The binder covered a surface formed by a helix of the target, the acidic loop that follows it, and a second loop leading into a later helix. The target was the stage 0 sporulation protein A homolog from Eubacteriales incertae sedis, and the binder was a 67-residue minibinder that faced it with two helices. All structures and changes in binding were computed, not measured.

Target sequence: MNKFIRVVLADDHELIRQGLKRIIELDTDIRVVGEAVNGIEALALVKTLSPDLLIVDMNMPQMTGIQVLEELRKQDKASKVIILTIEDDREFIKKCMFLGADGYILKDSAGTEVVRAIEQVVQGDKYLDQALIGMLLRSESFKHFDKSPFDELTSRELDILYQISKGRTNKEIGEILFLAEKTVKNYLTTIFRKIDVKDRVNAVLFAIENQINNYYDEN

Starting binder: MRRVLTPEERRRARIIERLLERLLQAISEFAERVRRRGAPREERREVRRDVAEFFRLYMRFRREFGL

The predicted pose of the binder on its target:
Amino acid sequence: MNKFIRVVLADDHELIRQGLKRIIELDTDIRVVGEAVNGIEALALVKTLSPDLLIVDMNMPQMTGIQVLEELRKQDKASKVIILTIEDDREFIKKCMFLGADGYILKDSAGTEVVRAIEQVVQGDKYLDQALIGMLLRSESFKHFDKSPFDELTSRELDILYQISKGRTNKEIGEILFLAEKTVKNYLTTIFRKIDVKDRVNAVLFAIENQINNYYDEN
Amino acid sequence: MRRVLTPEERRRARIIERLLERLLQAISEFAERVRRRGAPREERREVRRDVAEFFRLYMRFRREFGL
Repeated sequence: MNKFIRVVLADDHELIRQGLKRIIELDTDIRVVGEAVNGIEALALVKTLSPDLLIVDMNMPQMTGIQVLEELRKQDKASKVIILTIEDDREFIKKCMFLGADGYILKDSAGTEVVRAIEQVVQGDKYLDQALIGMLLRSESFKHFDKSPFDELTSRELDILYQISKGRTNKEIGEILFLAEKTVKNYLTTIFRKIDVKDRVNAVLFAIENQINNYYDEN
Repeated sequence: MRRVLTPEERRRARIIERLLERLLQAISEFAERVRRRGAPREERREVRRDVAEFFRLYMRFRREFGL
């Protein structure tokens, strides 16, 4: 209740960084305890401050956001990472998702999304900006499949994966489908095994790449 | 995707960007004053939503004009 969430914010544009800091701190229990203008500074601050979460811009001088993520994951740090990205960086978004970033926010929507993203990521959920889902869908070629990778899913499993593809948390899925949060978690274990993915972000990628919206609407 | 701007268009876009930056700075300073005076949480939340909306519009301007 009285413990603040401690965040390091890394972005090389001072006015953008200051604006985000004000938004983050204004009516929340979140505090920006460190600011970095490049990836090298960001890594140093994570080491010295041990924050709950790092928010890092994809494009920074000296060391990019993806390089920061790679380095943190080599160190087996418990730190959570939210990536800020622009629309033109979609090829790197897929790499960051594979490397296990905890959140992804489109920079244009960061002012309205960042507080919610921090709160969800700190609680152990992954966060994917709805605008990023739309961007990724626009970049995918439309394919017709003779045999769907979703055919082995039960109707309930498909419902859950569909909600995953919309960026919902386990709690939100449980509310939508009238299931306990633990029950949703158990379904996800089975779903991830059936579609051969390691976590929910890779499940979102799987669903997008295999055009779940088309499959779901047809079945 | 950035537009290709003529030199005159680029000069005008930079003028507008500087005006927007001054406004974002002023809005951010206002938000900080609201926080520091200990305004009620409901007021602080309303100010955050307003600042976030301006921030969104500013970021879109910068992207559209490649700034």

Each round made one or more swaps in the parent, the best binder so far, and compared the variant with it.

Round 1 combined p.Arg44Lys, p.Arg45Lys, p.Tyr58Ala and p.Arg60Lys on the second helix. Arg44 had hydrogen-bonded to the backbone of target Leu26, Arg45 and Arg60 had rested against target Asp27 and Asp108 respectively, and Tyr58 had grazed target Leu15 and Ile16. Predicted affinity decreased. The hydrogen bond vanished and contacts thinned at all four positions, suggesting that preserving charge was not enough, though no single swap could be blamed.

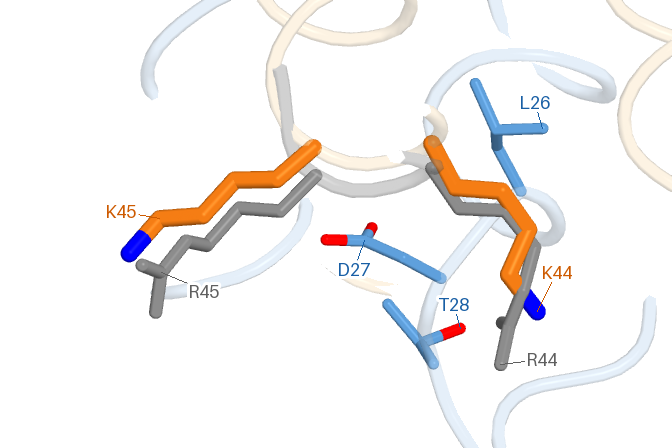
Swaps p.Arg44Lys and p.Arg45Lys near target Leu26, Asp27 and Thr28, with old side chains gray, new ones orange and target residues blue. Only one of the repeated predictions is pictured each time, with dashes for its possible hydrogen bonds; the discussion ignores those that don't recur across predictions.

Round 2 introduced p.Arg35Tyr, p.Arg44Asn, p.Arg48Trp and p.Arg56Asn. Arg35 and Arg44 had contacted target Leu26, Arg48 had formed a salt bridge with target Asp27, and Arg56 had only brushed target Asp108. The modelled interface deteriorated. Asn56 gained hydrogen bonds to target Ala110, Gly111 and Thr112, but Asn44 lost contact, Trp48 could not form the salt bridge, and binder Val47 and Val51 came away. Those losses probably outweighed the gain.

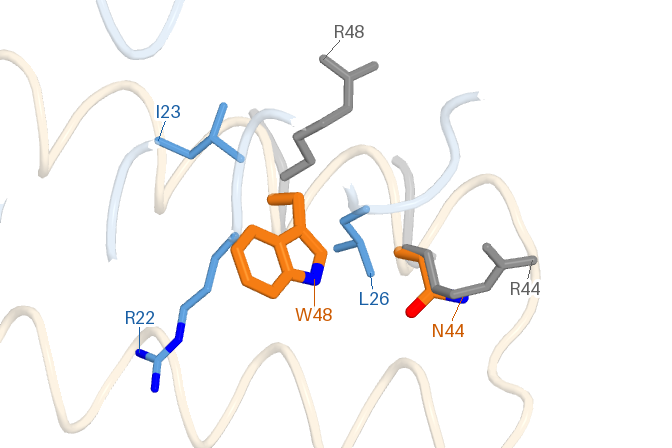
Swaps p.Arg48Trp and p.Arg44Asn near target Arg22, Ile23 and Leu26, with the old binder overlaid on the new pose.

In round 3, p.Asp50Glu and p.Leu57Phe changed two second-helix residues that had no steady contact with the target. The predicted effect was positive, and this variant became the parent. Neither new side chain reached the target, so contacts did not explain the gain. Glutamate generally suits a helix better than aspartate, which may have contributed.

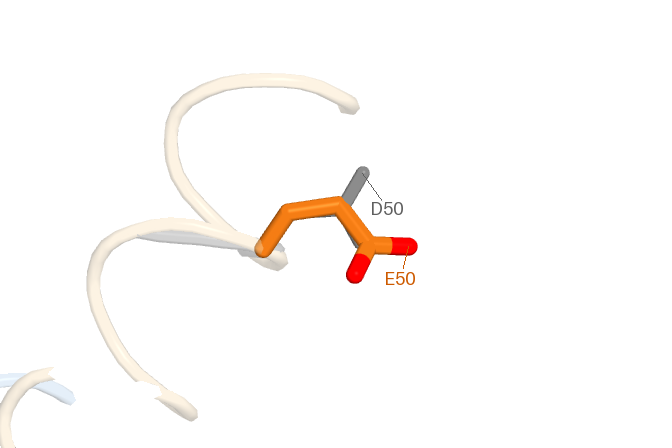
Swap p.Asp50Glu, with no target residue near enough to draw.

Round 4 made one swap, p.Glu21Asp, where the first helix lay against target Leu15. Predicted affinity increased, and Asp21 was carried forward. It touched the same leucine with the same charge on a shorter side chain, and no new contact accounted for the preference.

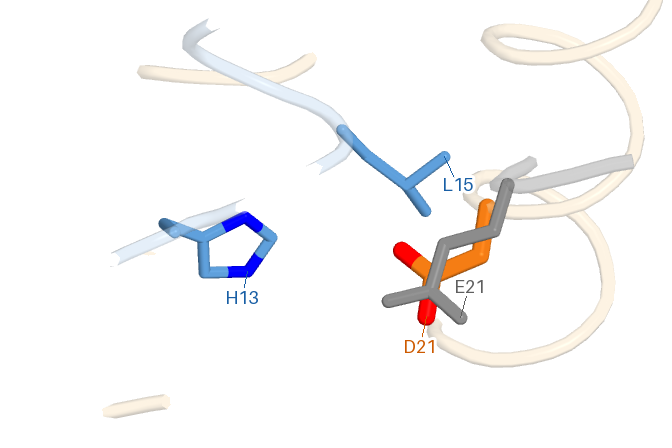
Swap p.Glu21Asp beside target His13 and Leu15.

Round 5 paired p.Leu19Gly, at a position off the interface, with p.Gln25Glu, where glutamine had leaned on target Leu15. The pair was predicted to be harmless but no help, so the parent stayed. Glu25 kept the leucine contact, probably because it closely matches glutamine in shape.

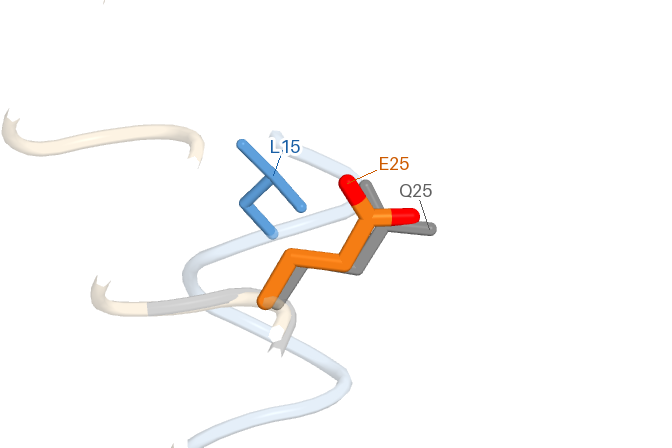
Swap p.Gln25Glu beside target Leu15.

Round 6 brought together p.Leu20Tyr, p.Ser28Ile, p.Val51Leu and p.Arg56Asn. Leu20 had made no steady contact, Ser28 had skimmed target Gln18, Gly19 and Arg22, Val51 had touched target Ile23, and Arg56 had barely reached target Asp108. The modelled interface improved, and all four swaps entered the parent.

Tyr20 remained off the interface, but Ile28 settled against target Gln18 and Gly19, and Leu51 reached target Arg22 as well as Ile23. Larger nonpolar side chains plausibly filled space along this helix, where glycine leaves room. Asn56 hydrogen-bonded to target Thr112 and the backbone of Ala110 and Gly111, a natural role for a short amide at the start of a helix. The credit could not be divided among the swaps.

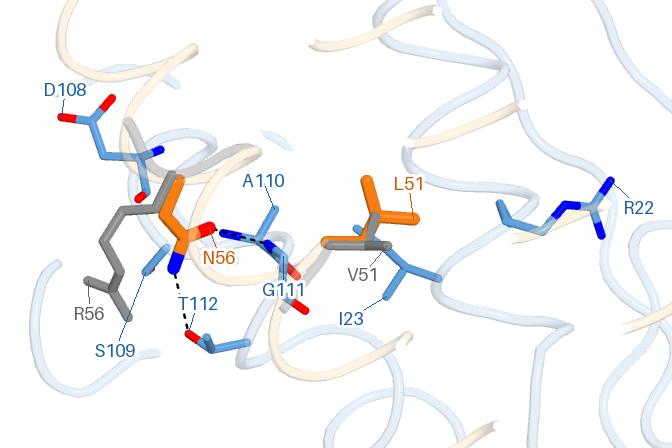
Swaps p.Arg56Asn and p.Val51Leu with target Arg22, Ile23 and Asp108 through Thr112.

Round 7 tested p.Arg44Phe alone. Arg44 had lain against target Leu26 and Asp27 while hydrogen-bonding to the Leu26 backbone. The swap was computed to be unfavorable. Phe44 touched both residues but could not make that bond, and although binder Arg48 took it over, neighboring contacts were lost. This acidic edge seemed to prefer a positively charged hydrogen-bond donor to nonpolar bulk.

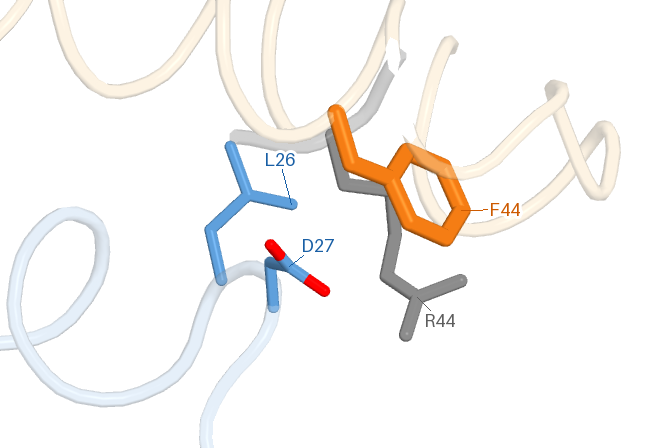
Swap p.Arg44Phe beside target Leu26 and Asp27.

In round 8, p.Glu32Ile replaced a salt-bridge partner of target Arg22, and p.Phe55Leu replaced a ring seated on target Ile16, Gly19, Leu20 and Ile23. Predicted affinity was about the same, and neither swap was kept. Ile32 still touched Arg22, without the charge pairing, and Leu55 covered the same patch except for Ile16. A smaller hydrophobic side chain apparently sufficed in this combination.

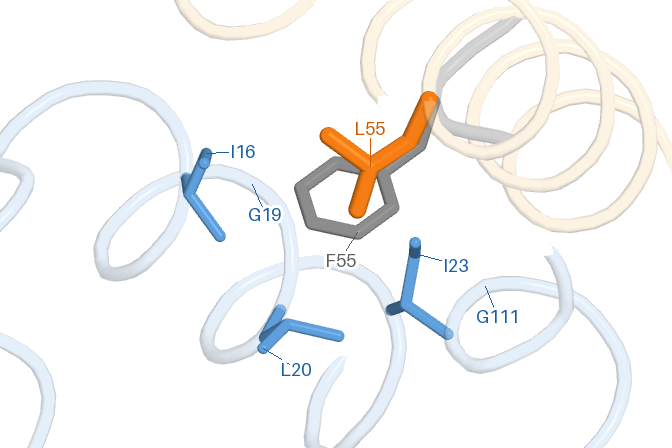
Swap p.Phe55Leu near target Ile16, Gly19, Leu20, Ile23 and Gly111, with the old binder overlaid on the new pose.

Round 9 applied p.Arg45Gln to an arginine that formed a salt bridge with target Asp27. The predicted effect was neutral, leaving the parent in place. Gln45 still touched the aspartate. The bridge may have been redundant, since binder Arg48 paired with the same residue in the parent.

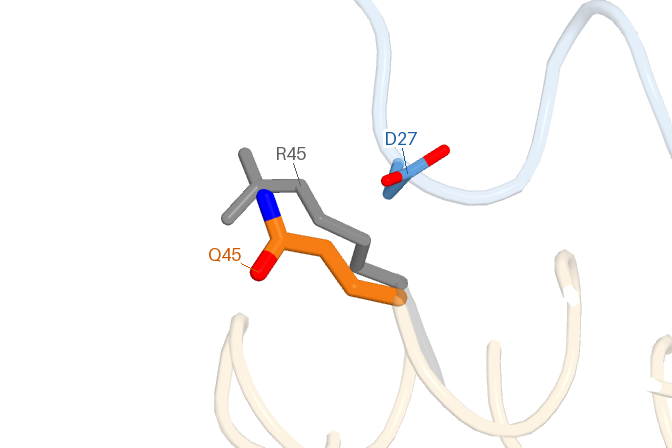
Swap p.Arg45Gln beside target Asp27.

Round 10 combined p.Arg48Lys and p.Leu51Lys. Arg48 had spanned target Ile23, Leu26 and Asp27, and Leu51 had rested on target Arg22 and Ile23. The pair was predicted to be harmful. The binder adopted a different pose in which neither lysine made steady contact. A positive charge at position 51, facing a nonpolar isoleucine and an arginine, was a plausible cause, but it was not tested alone.

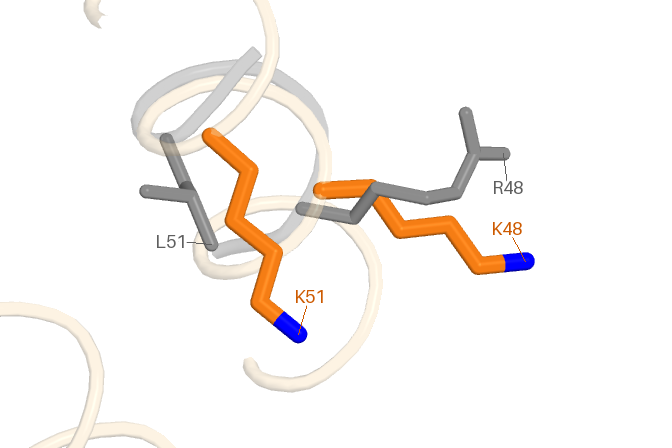
Swaps p.Arg48Lys and p.Leu51Lys, with the old binder overlaid on the new pose and no target residue near enough to draw.

Round 11 made p.Asp21Pro and p.Tyr58Leu. Asp21 had contacted target Leu15, while Tyr58 had lightly touched target His13, Leu15 and Ile16. Predicted affinity decreased sharply. Pro21 scarcely reached the leucine, Leu58 lost contact, and binder Gln25 and Leu51 also lost their hold. Proline lacks the backbone hydrogen that a helix needs and may have distorted the first helix, though losing the tyrosine could also have mattered.

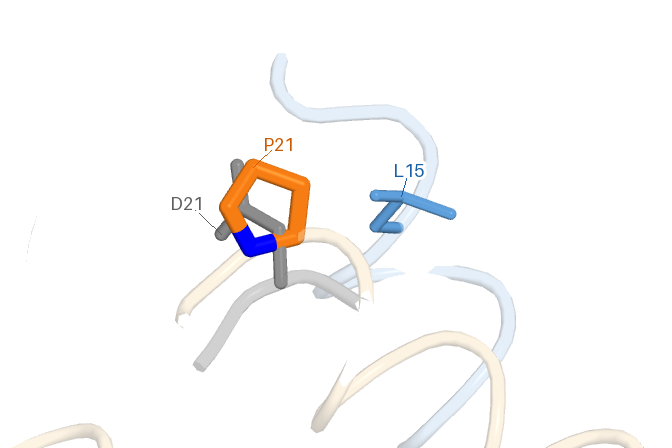
Swap p.Asp21Pro beside target Leu15.

Round 12 joined p.Arg44Glu with p.Asn56Tyr, changing the residue bonded to the backbone of target Leu26 and the one bonded to target Ala110, Gly111 and Thr112. The predicted effect was negative. Glu44 found a hydrogen bond to the backbone of target Asp27 but brought negative charge to an acidic loop. Tyr56 touched only target Asp108, probably being too bulky to fit where asparagine had. Either change could have been costly.

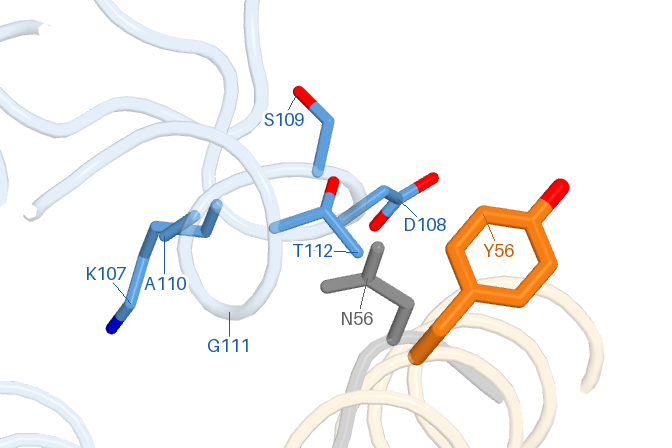
Swap p.Asn56Tyr near target Lys107 through Thr112.

In round 13, p.Asp21Glu and p.Asn56Arg restored two starting residues, replacing the aspartate on target Leu15 and the asparagine bonded around target Thr112. The modelled interface deteriorated. Glu21 kept the leucine contact, whereas Arg56 lost the hydrogen bonds and merely grazed target Asp108. This was consistent with a useful role for Asn56, but the glutamate had already fared worse than aspartate in round 4.

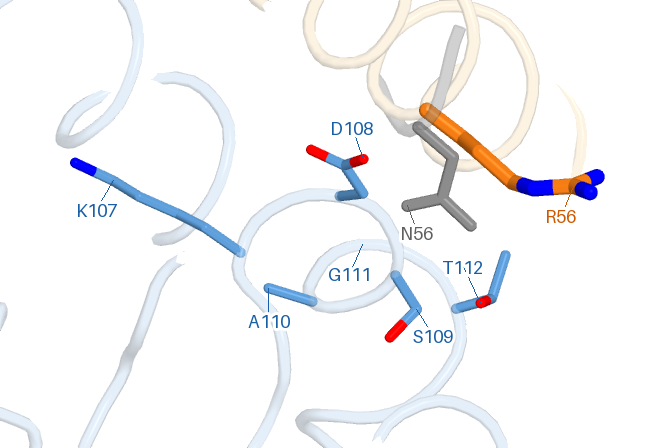
Swap p.Asn56Arg near target Lys107 through Thr112.

Round 14 tried p.Arg45Tyr, again replacing a salt-bridge partner of target Asp27. Predicted affinity was essentially unchanged, and the parent was retained. Tyr45 lay against the aspartate much as glutamine had, suggesting that this position needed neither a charge nor a particular shape.

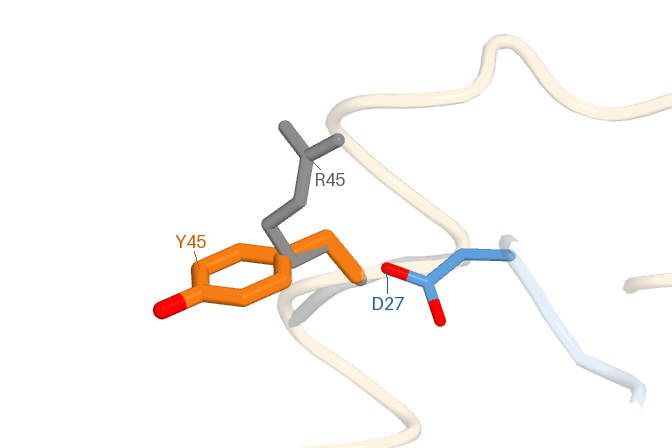
Swap p.Arg45Tyr beside target Asp27.

Round 15 combined p.Arg44Asn, p.Phe55Gln, p.Asn56His and p.Met59Tyr. Arg44 had bonded to target Leu26, Phe55 had covered the nonpolar patch around target Leu20, Asn56 had bonded around target Thr112, and Met59 had touched target Ile16 and Lys107. The set was computed to be strongly unfavorable.

Gln55 and His56 found backbone hydrogen bonds to target Ile16 and Asp108 respectively, and Tyr59 reached target Ile86. However, Gln55 left target Leu20 and Ile23, the original hydrogen bonds at positions 44 and 56 disappeared, and binder Arg48 lost its salt bridge. The new polar contacts probably could not repay so many losses.

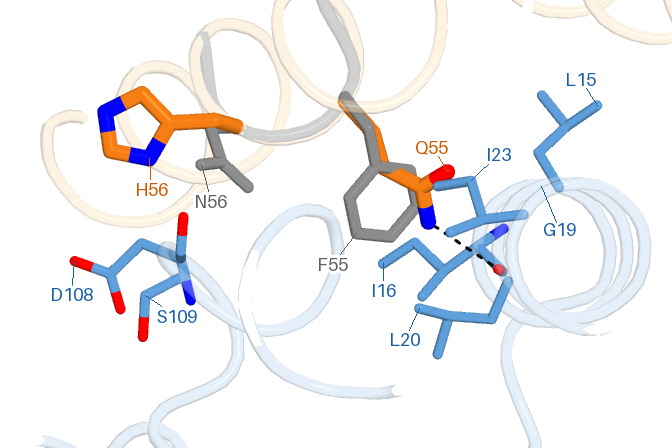
Swaps p.Phe55Gln and p.Asn56His near target Ile16, Leu20, Ile23 and Asp108, with the old binder overlaid on the new pose.

Round 16 made p.Arg41His, where arginine had bonded to the backbone of target Asp27 and formed a salt bridge with target Asp29. The swap was predicted to be harmless, with no gain, and was not adopted. His41 hydrogen-bonded to Asp27, binder Arg44 switched to a salt bridge with that residue, and binder Arg48 took over the bond to the target Leu26 backbone. The arginines seemed able to trade roles.

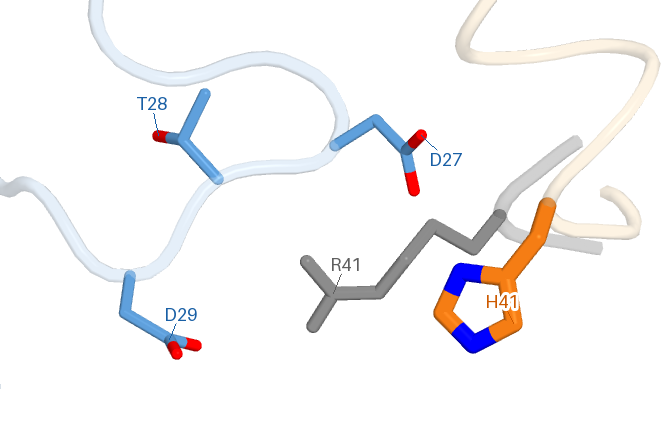
Swap p.Arg41His near target Asp27, Thr28 and Asp29.

Round 17 paired p.Gln25Arg with p.Arg48Asn. Gln25 had touched target Leu15, and Arg48 had lain across target Ile23 and Leu26 while pairing with Asp27. The predicted effect was neutral, so the parent stood. Asn48 touched only Leu26, but Arg25 gained a salt bridge with target Glu14, and binder Arg41 and Arg44 both paired with target Asp27. These gains may have offset the loss.

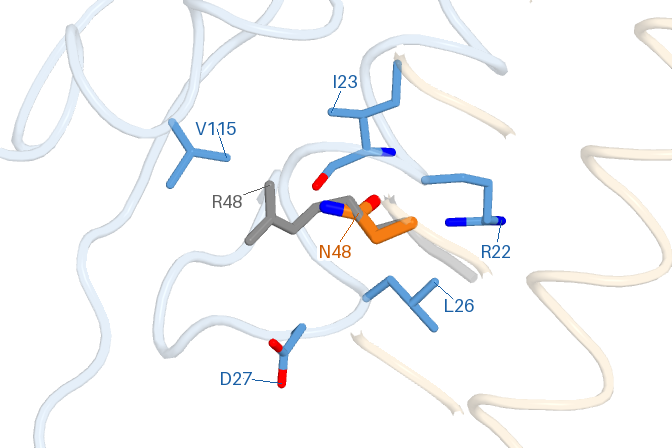
Swap p.Arg48Asn near target Arg22, Ile23, Leu26, Asp27 and Val115.

The best design overall was the parent established in round 6, carrying p.Leu20Tyr, p.Glu21Asp, p.Ser28Ile, p.Asp50Glu, p.Val51Leu, p.Arg56Asn and p.Leu57Phe. Its predicted affinity was far higher than that of the starting binder, and its interface was modelled with confidence.

Final binder: MRRVLTPEERRRARIIERLYDRLLQAIIEFAERVRRRGAPREERREVRRELAEFFNFYMRFRREFGL

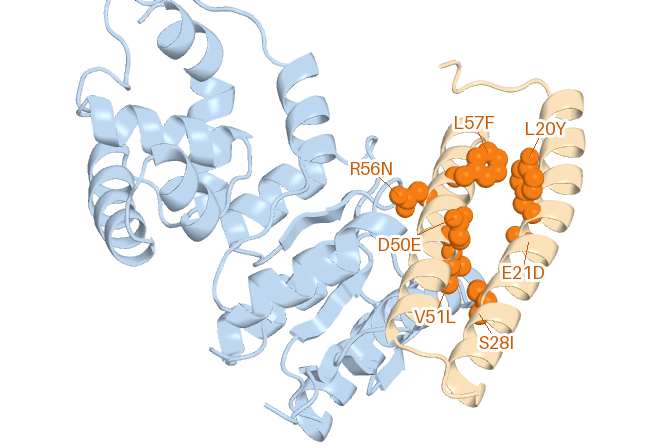
The whole final complex, with the target pale blue, the binder pale orange and side chains that differ from the start as orange spheres.

The predictions favored a nonpolar center with polar contacts on either side. Against the target helix from Ile16 to Ile23, the best binder placed Ile28, Leu51, Phe55 and Met59, and leucine was tolerated at position 55 alongside another swap. At the acidic loop around target Asp27, arginine was favored at binder position 44, whereas positions 41 and 45 accepted substitutes and position 48 did so in one combination. At target Ala110 through Thr112, the predictions favored the compact, hydrogen-bonding Asn56, although its contribution was never isolated. Beside target Leu15, aspartate outperformed glutamate at binder position 21.

The clearest swap to avoid was phenylalanine at position 44, and every other variant lacking Arg44 also fared worse. With less certainty, because they came in combinations, the predictions argued against proline at position 21, lysine at 51, glutamine at 55 and larger side chains at 56.